# Mutating a minibinder against a Rhodothermus cytochrome c domain

The target is a cytochrome c domain-containing protein from Rhodothermus.

Target sequence: MLLLSLTLAACGGGSSSSTPQPSGSAAQTESGTAAQDPEALAAEIGPVKQVSLGEQIDAALAQQGEQLFNTYCTACHRLDERFIGPALRDVTKRRGPVYIMNVMLNPNGMIQRHPVMKQLVQEYGTMMTDMALSEEQARAILEYLRQVAENQ

Starting binder sequence: QKNVRKKIKGVEVGFILDEERGLGVLGVRLENGKTLQLQINKDGEKIYRFNFSPESEKFEKIKELLDRLFDAVEADDEEEIEEILDEIEELLQ

Every structure and effect described here comes from comparing computed models, with nothing measured in the lab.

## The binder's sheet and its loop at position 21

The first mutant is E12D+R49Q, and predicted affinity rises. On the binder's second strand, the shorter D12 keeps the salt bridge to the target's R78 and the contact with its F83. On the fifth strand, R49 only rested against the target's M127, whereas Q49 also hydrogen bonds to that residue's backbone and reaches its neighbor T126. This may explain the gain, though neither mutation is tested alone. Binder N3 loses its hydrogen bonds to the target's N70 and T74. The mutant becomes the template, the design on which new mutations are made.

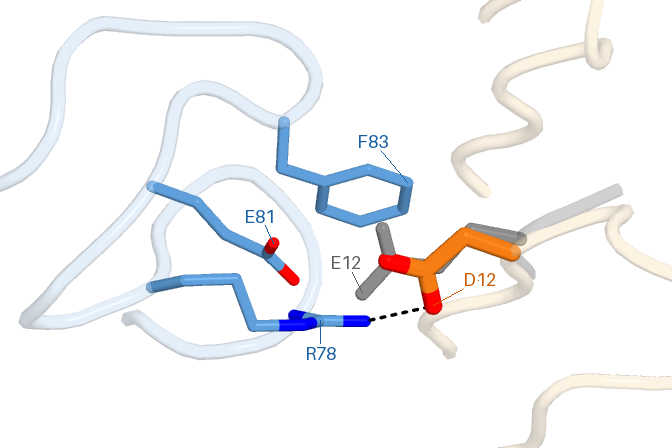
E12D beside the target's R78, E81 and F83, with the old side chain in gray, the new one in orange and target residues in blue. Here and below, any dashes link polar atoms that lie close in one sampled model; a bond that most other predictions lack is treated as absent in the text.

R21E is predicted to destabilize the complex severely. From a binder loop, R21 hydrogen bonds to the target's Y72 and the backbone of its A132, while E21 makes no lasting contact. Glutamate is shorter and cannot donate a hydrogen bond to a backbone carbonyl, a likely reason for the loss.

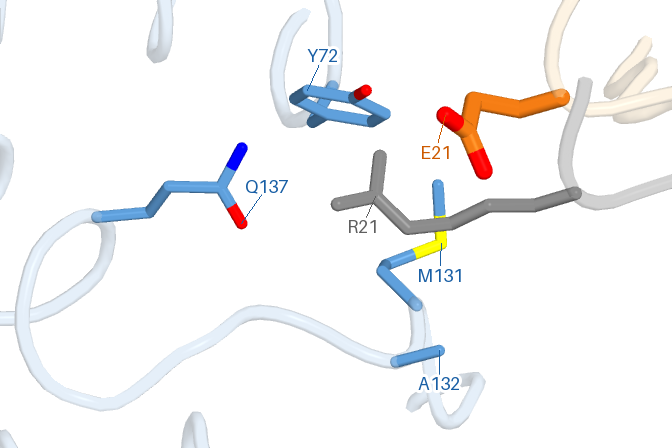
R21E with the target's Y72, M131, A132 and Q137.

With Q37T+Q49N, predicted affinity holds about level. Binder Q37, on the fourth strand, only grazes the target, while T37 settles against the target's I84. The shortened N49 still touches the target's T126 but gives up M127 and its backbone hydrogen bond. The changes may offset each other, or both may matter little. The template stays as it is.

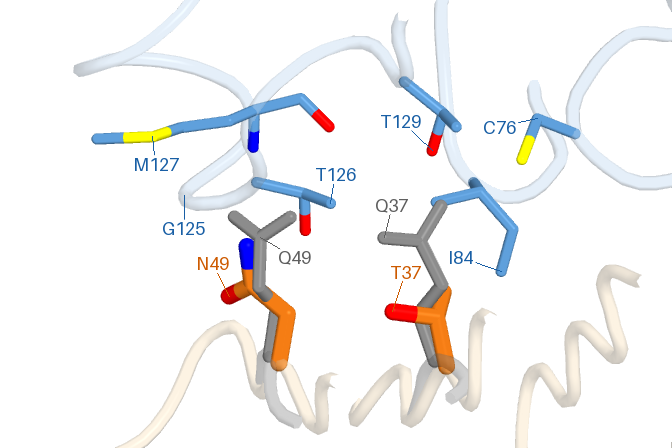
Q37T and Q49N near the target's I84, T126 and M127.

## Strands facing the target's helix around Y72

The calculation strongly disfavors R5Y+V13W+R21V+F50M. In the template, binder R5 lies against the target's T74 and R78, and R21 bonds to its Y72 and A132, while binder V13 and F50 are marginal to the interface. The mutant cannot be placed reliably, so its contacts are unknown. Valine lacks the reach and hydrogen bond donors of R21, but any of these mutations could contribute.

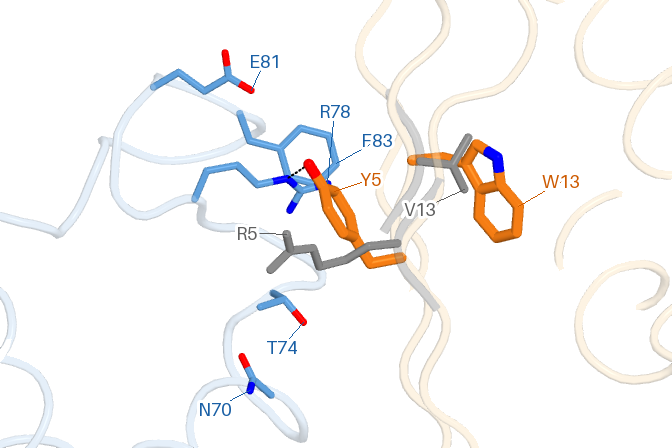
R5Y and V13W near the target's T74, R78 and F83.

N3A+I16E+L23M+R29T underperforms badly in silico, with no dependable binding mode. Binder I16 normally nestles among the target's T71, Y72, A75 and M131. Binder L23 also meets M131, R29 lies along the target's R82 and F83, and N3 makes only slight contact. Putting a charge into the largely nonpolar patch around position 16 is a plausible culprit, though it is not isolated here.

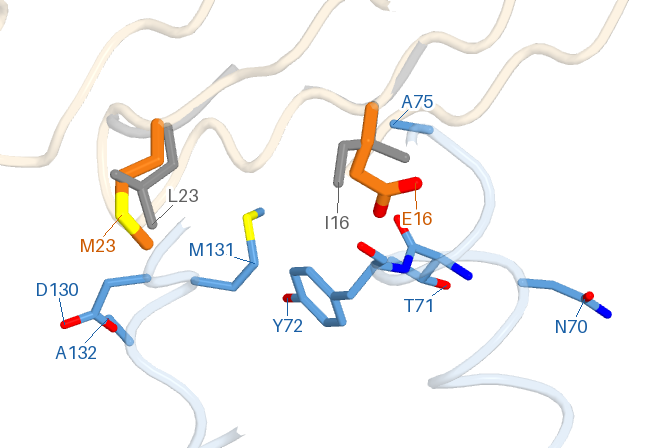
I16E and L23M, laid onto the template's pose, near the target's T71, Y72, A75 and M131.

For R5F+F15L+R21M+Q49Y, predicted affinity falls steeply, and the model settles on no convincing arrangement. Methionine cannot reproduce the side-chain hydrogen bonds of binder R21. Aromatic rings replace the flexible R5 and Q49, which met the target around R78 and M127 respectively, and binder F15, which only skims the target's A75, shrinks. The blame cannot be divided among them.

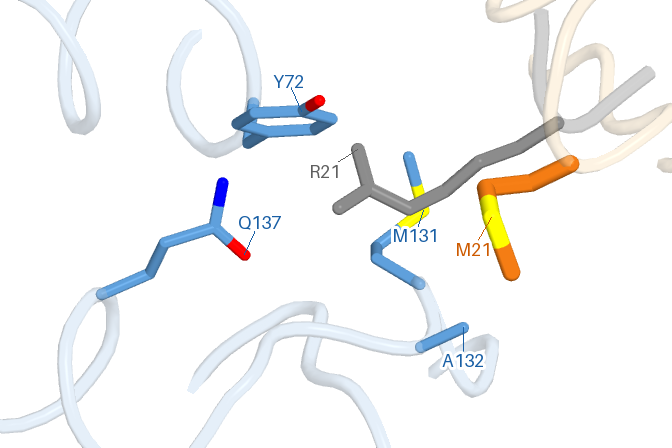
R21M with the target's Y72, M131, A132 and Q137.

R5Q+G14L+V25A+Q37D is predicted to destabilize the complex greatly. Binder G14 sits close to the target's T74, A75, R78 and F83, where a leucine may not fit. V25A trims a side chain that meets the target's A75 and M131, while R5Q removes a charge and Q37D adds one. Without a trustworthy model of the complex, these remain possible causes only.

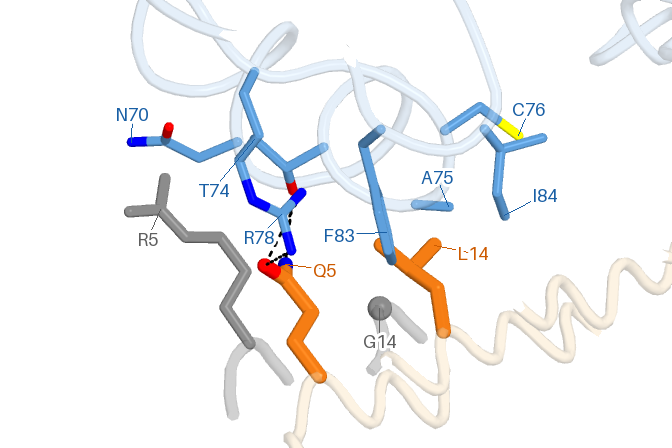
G14L and R5Q near the target's T74, A75, R78 and F83.

## The binder's N-terminus and second strand

Q1A is favored by the calculation. Glutamine and alanine alike only brush the target's T71 and Y72. The difference appears nearby, where binder N3 now hydrogen bonds to the target's T74 and the backbone of its N70 and T71. A smaller first residue may let the strand settle closer to that helix. The template now carries Q1A, E12D and R49Q.

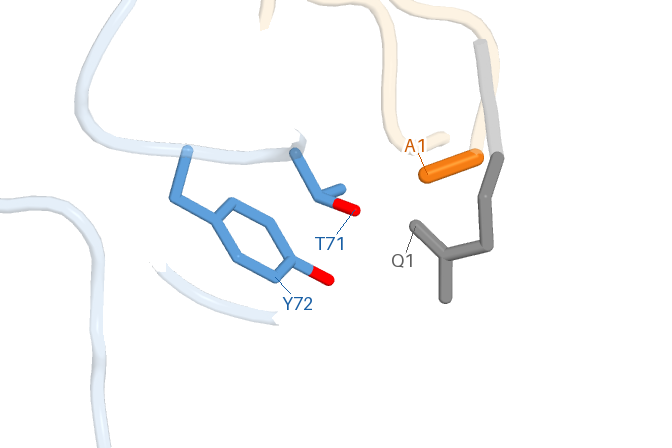
Q1A beside the target's T71 and Y72.

Predicted affinity drops sharply with D12R+Q49A. Binder R12 finds hydrogen bonds to the backbone of the target's R82 and F83, but the salt bridge to its R78 is gone. A49 still touches the target's M127, without the hydrogen bond or the contact with T126. Since Q49N gave up that bond in a mutant that held level, the charge reversal is the likelier cause.

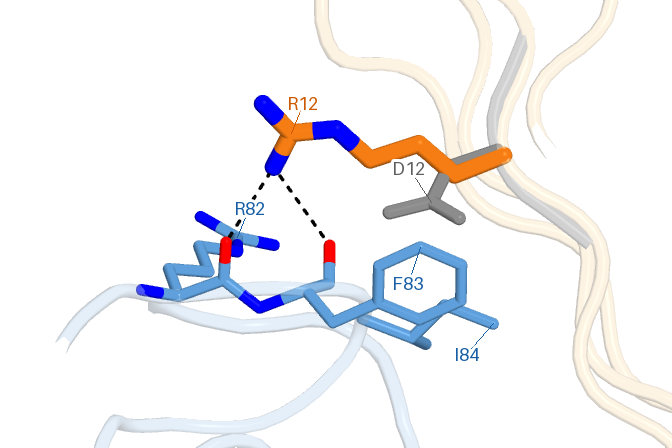
D12R near the target's R82, F83 and I84, with the old binder laid onto the new pose.

The calculation heavily disfavors D12S+F15W+D18F+V25L and leaves its docking uncertain. The binder gives up the acid that pairs with the target's R78, along with D18, which hydrogen bonds to the target's Y72. It also gains bulk at position 15 and at V25, which already fits against the target's A75, T129 and M131. Lost polar partners and crowding could both be involved.

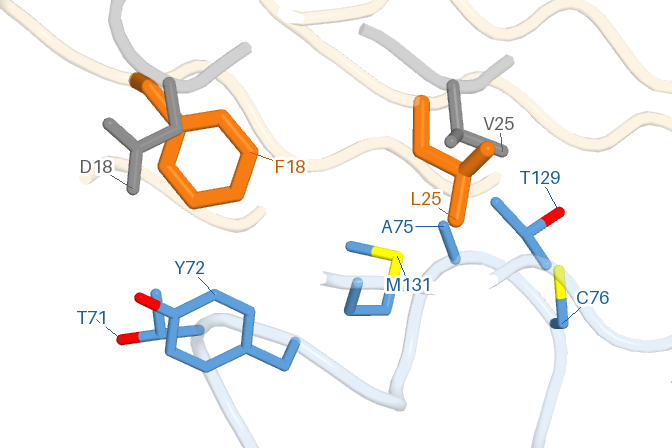
V25L and D18F near the target's Y72, A75, T129 and M131.

G14S underperforms by a wide margin in silico. Where glycine made only glancing contact, the binder's serine hydrogen bonds to the target's R78 and T74 backbone and presses against its A75 and F83. Meanwhile, binder N3 loses its bond to T74 and its packing against T71. Even a small side chain may wedge the strand out of place, so added contacts need not mean a better fit.

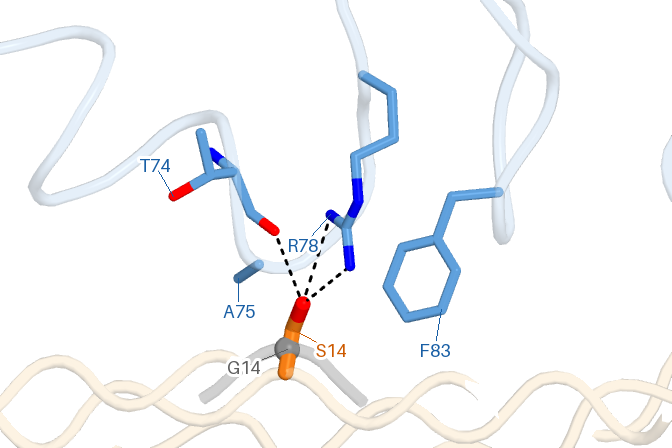
G14S among the target's T74, A75, R78 and F83.

I16E+F50A is predicted to destabilize the complex markedly. Binder E16 touches the same target residues as the isoleucine, T71, Y72 and A75, but brings a carboxylate with no positive partner there. Binder N3 also loses its bonds to the target's N70 and T71 backbone. Position 50 hardly meets the target as either residue, so any cost of F50A may lie within the binder's own fold.

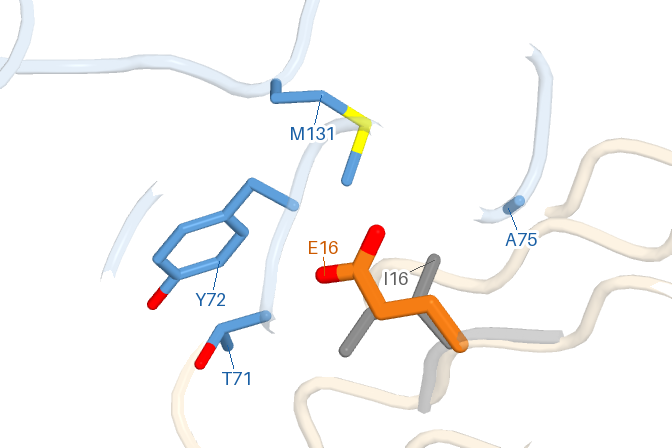
I16E with the target's T71, Y72, A75 and M131.

With F15L alone, predicted affinity falls a long way. Both residues merely skim the target's A75, so direct contacts do not explain it. Elsewhere, binder N3 loses its hold on the target's T71, and binder R21 its bond to the target's Q137. Side chains alternate sides along a strand, so F15 probably points inward and supports the sheet from behind.

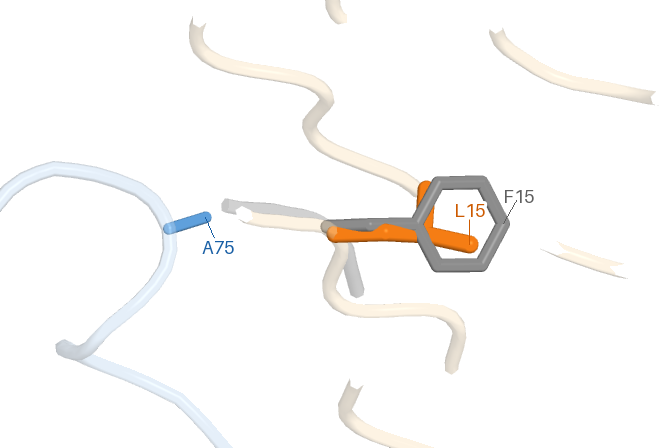
F15L near the target's A75.

D12I+F50D is strongly disfavored by the calculation. Binder I12 keeps contact with the target's F83 but cannot form a salt bridge with its R78. D50 remains at the fringe near the target's G125, replacing a large hydrophobic residue with a charge that could unsettle the binder. Either mutation might account for the result.

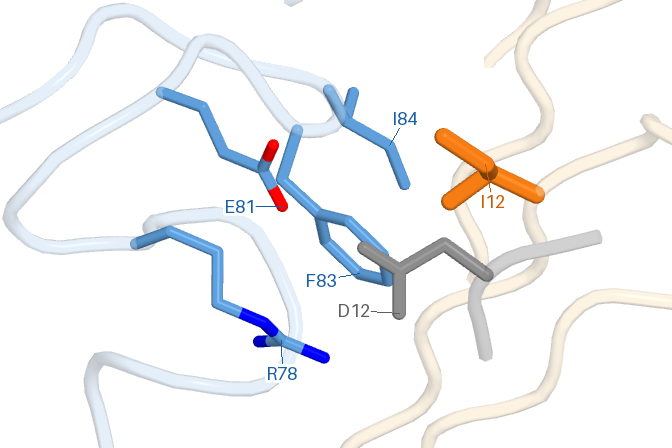
D12I with the target's R78, E81, F83 and I84.

## Around the rim of the interface

K7R+D12E+R21K+Q37L outperforms the template in silico. Binder R7 preserves the salt bridge to the target's E81. The restored E12 keeps its own with the target's R78 and also lies against that side chain. K21 gives up hydrogen bonds to the target's Y72 and Q137, but retains the one to the A132 backbone and rests against Y72 and A132. L37 makes firmer contact with the target's T126 than glutamine did. Keeping the charges while adding packing may be what helps, though no mutation can be credited alone. All four enter the template.

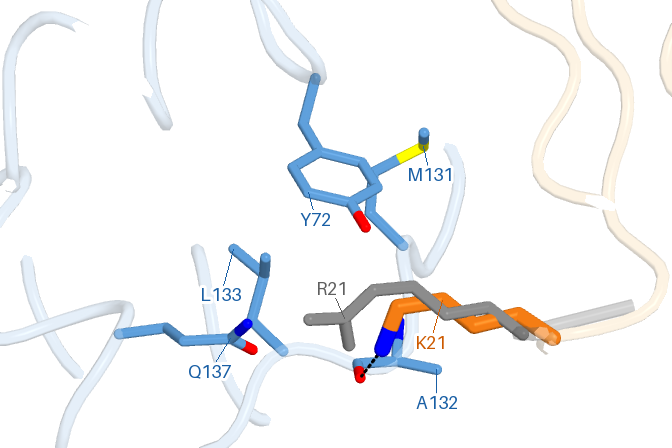
R21K near the target's Y72, A132 and Q137, with the old binder laid onto the new pose.

N51L brings a large fall in predicted affinity. In a binder loop, N51 sits against the target's G125, and leucine keeps that contact while adding the target's Y124. The contacts offer no explanation. Asparagine may suit the loop's shape or its exposure to water better.

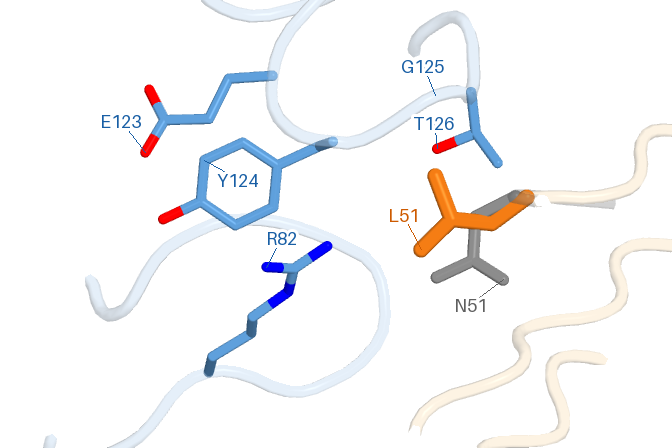
N51L near the target's Y124, G125 and T126.

Q39D+Y48I is predicted to leave the complex about as stable as before. On the binder's fourth strand, D39 touches and hydrogen bonds to the target's T129 just as glutamine did, which suggests that either polar group will serve. Position 48 has no persistent target contact before or after. Neither mutation is carried forward.

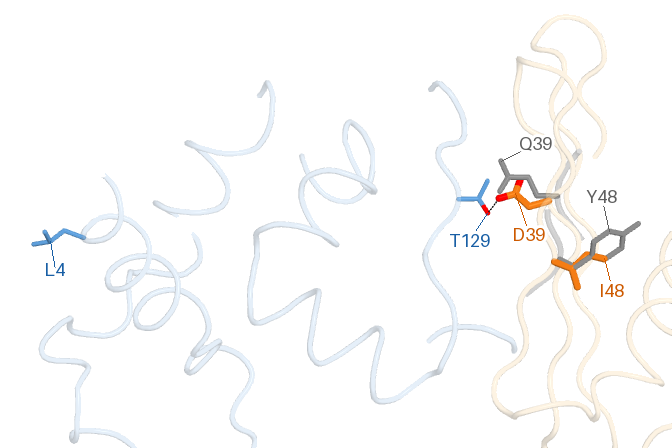
Q39D and Y48I with the target's L4 and T129.

R7F+F15Y+D18Y+F50I underperforms severely in silico. Binder F7 forfeits the salt bridge to the target's E81, and Y18 leans on the target's T71 in place of the hydrogen bond that D18 made to its Y72. Positions 15 and 50 contribute little direct contact either way. The lost polar pairings are plausible causes, although position 15 has already proved sensitive by itself.

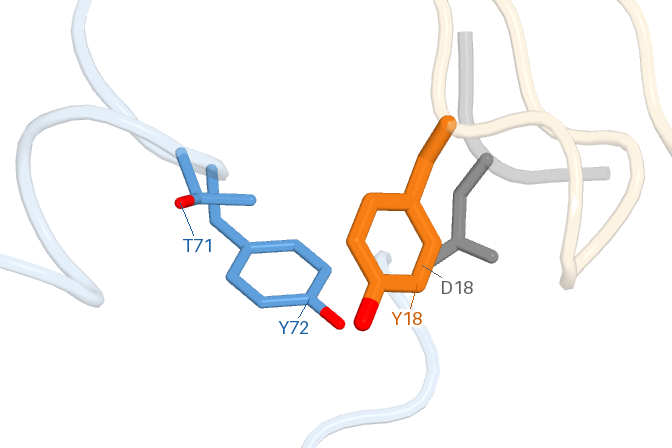
D18Y beside the target's T71 and Y72.

## What this target wants from a binder

The best design overall carries Q1A+K7R+R21K+Q37L+R49Q, with position 12 back at its original glutamate. It far outperforms the starting binder in silico, and its interface is modelled with confidence.

Final binder sequence: AKNVRKRIKGVEVGFILDEEKGLGVLGVRLENGKTLLLQINKDGEKIYQFNFSPESEKFEKIKELLDRLFDAVEADDEEEIEEILDEIEELLQ

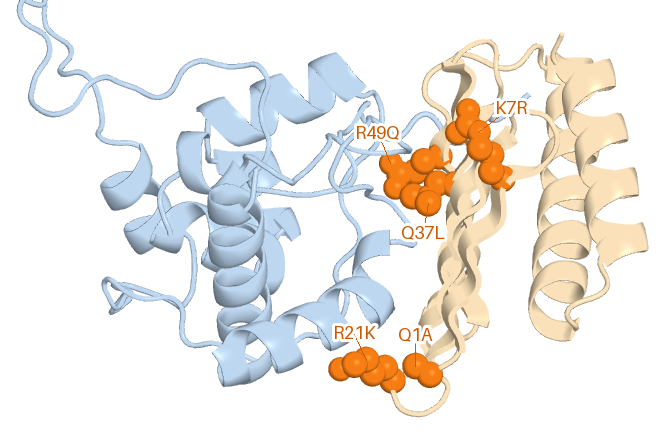
The whole final complex, with the target in pale blue, the binder in pale orange and side chains that differ from the start as orange spheres.

The predictions favor a close-fitting sheet with a hydrophobic center. Binder I16, L23 and V25 together cover the target's Y72, A75 and M131, while glycine at binder position 14 leaves room for the target's surface. A small first residue is favored too, apparently because it helps binder N3 bond to the target's N70, T71 and T74.

Around that center, the favored designs have an acid at position 12 for the target's R78, and lysine or arginine at 7 for its E81. They keep D18 for the target's Y72, and a long, positive side chain at 21 for its A132 backbone. Along the target's T126 to T129 loop, binder L37, Q39 and Q49 make the contacts, with some apparent room for alternatives.

The calculation disfavors an acid at binder position 21, even a serine at 14, and leucine in place of F15 or N51. Mutants that put a charge at 16, remove the acid at 12, or replace D18 or F50 also fare poorly, although those changes always come with others. The predictions favor keeping the paired charges and avoiding added bulk where the sheet already lies close to the target.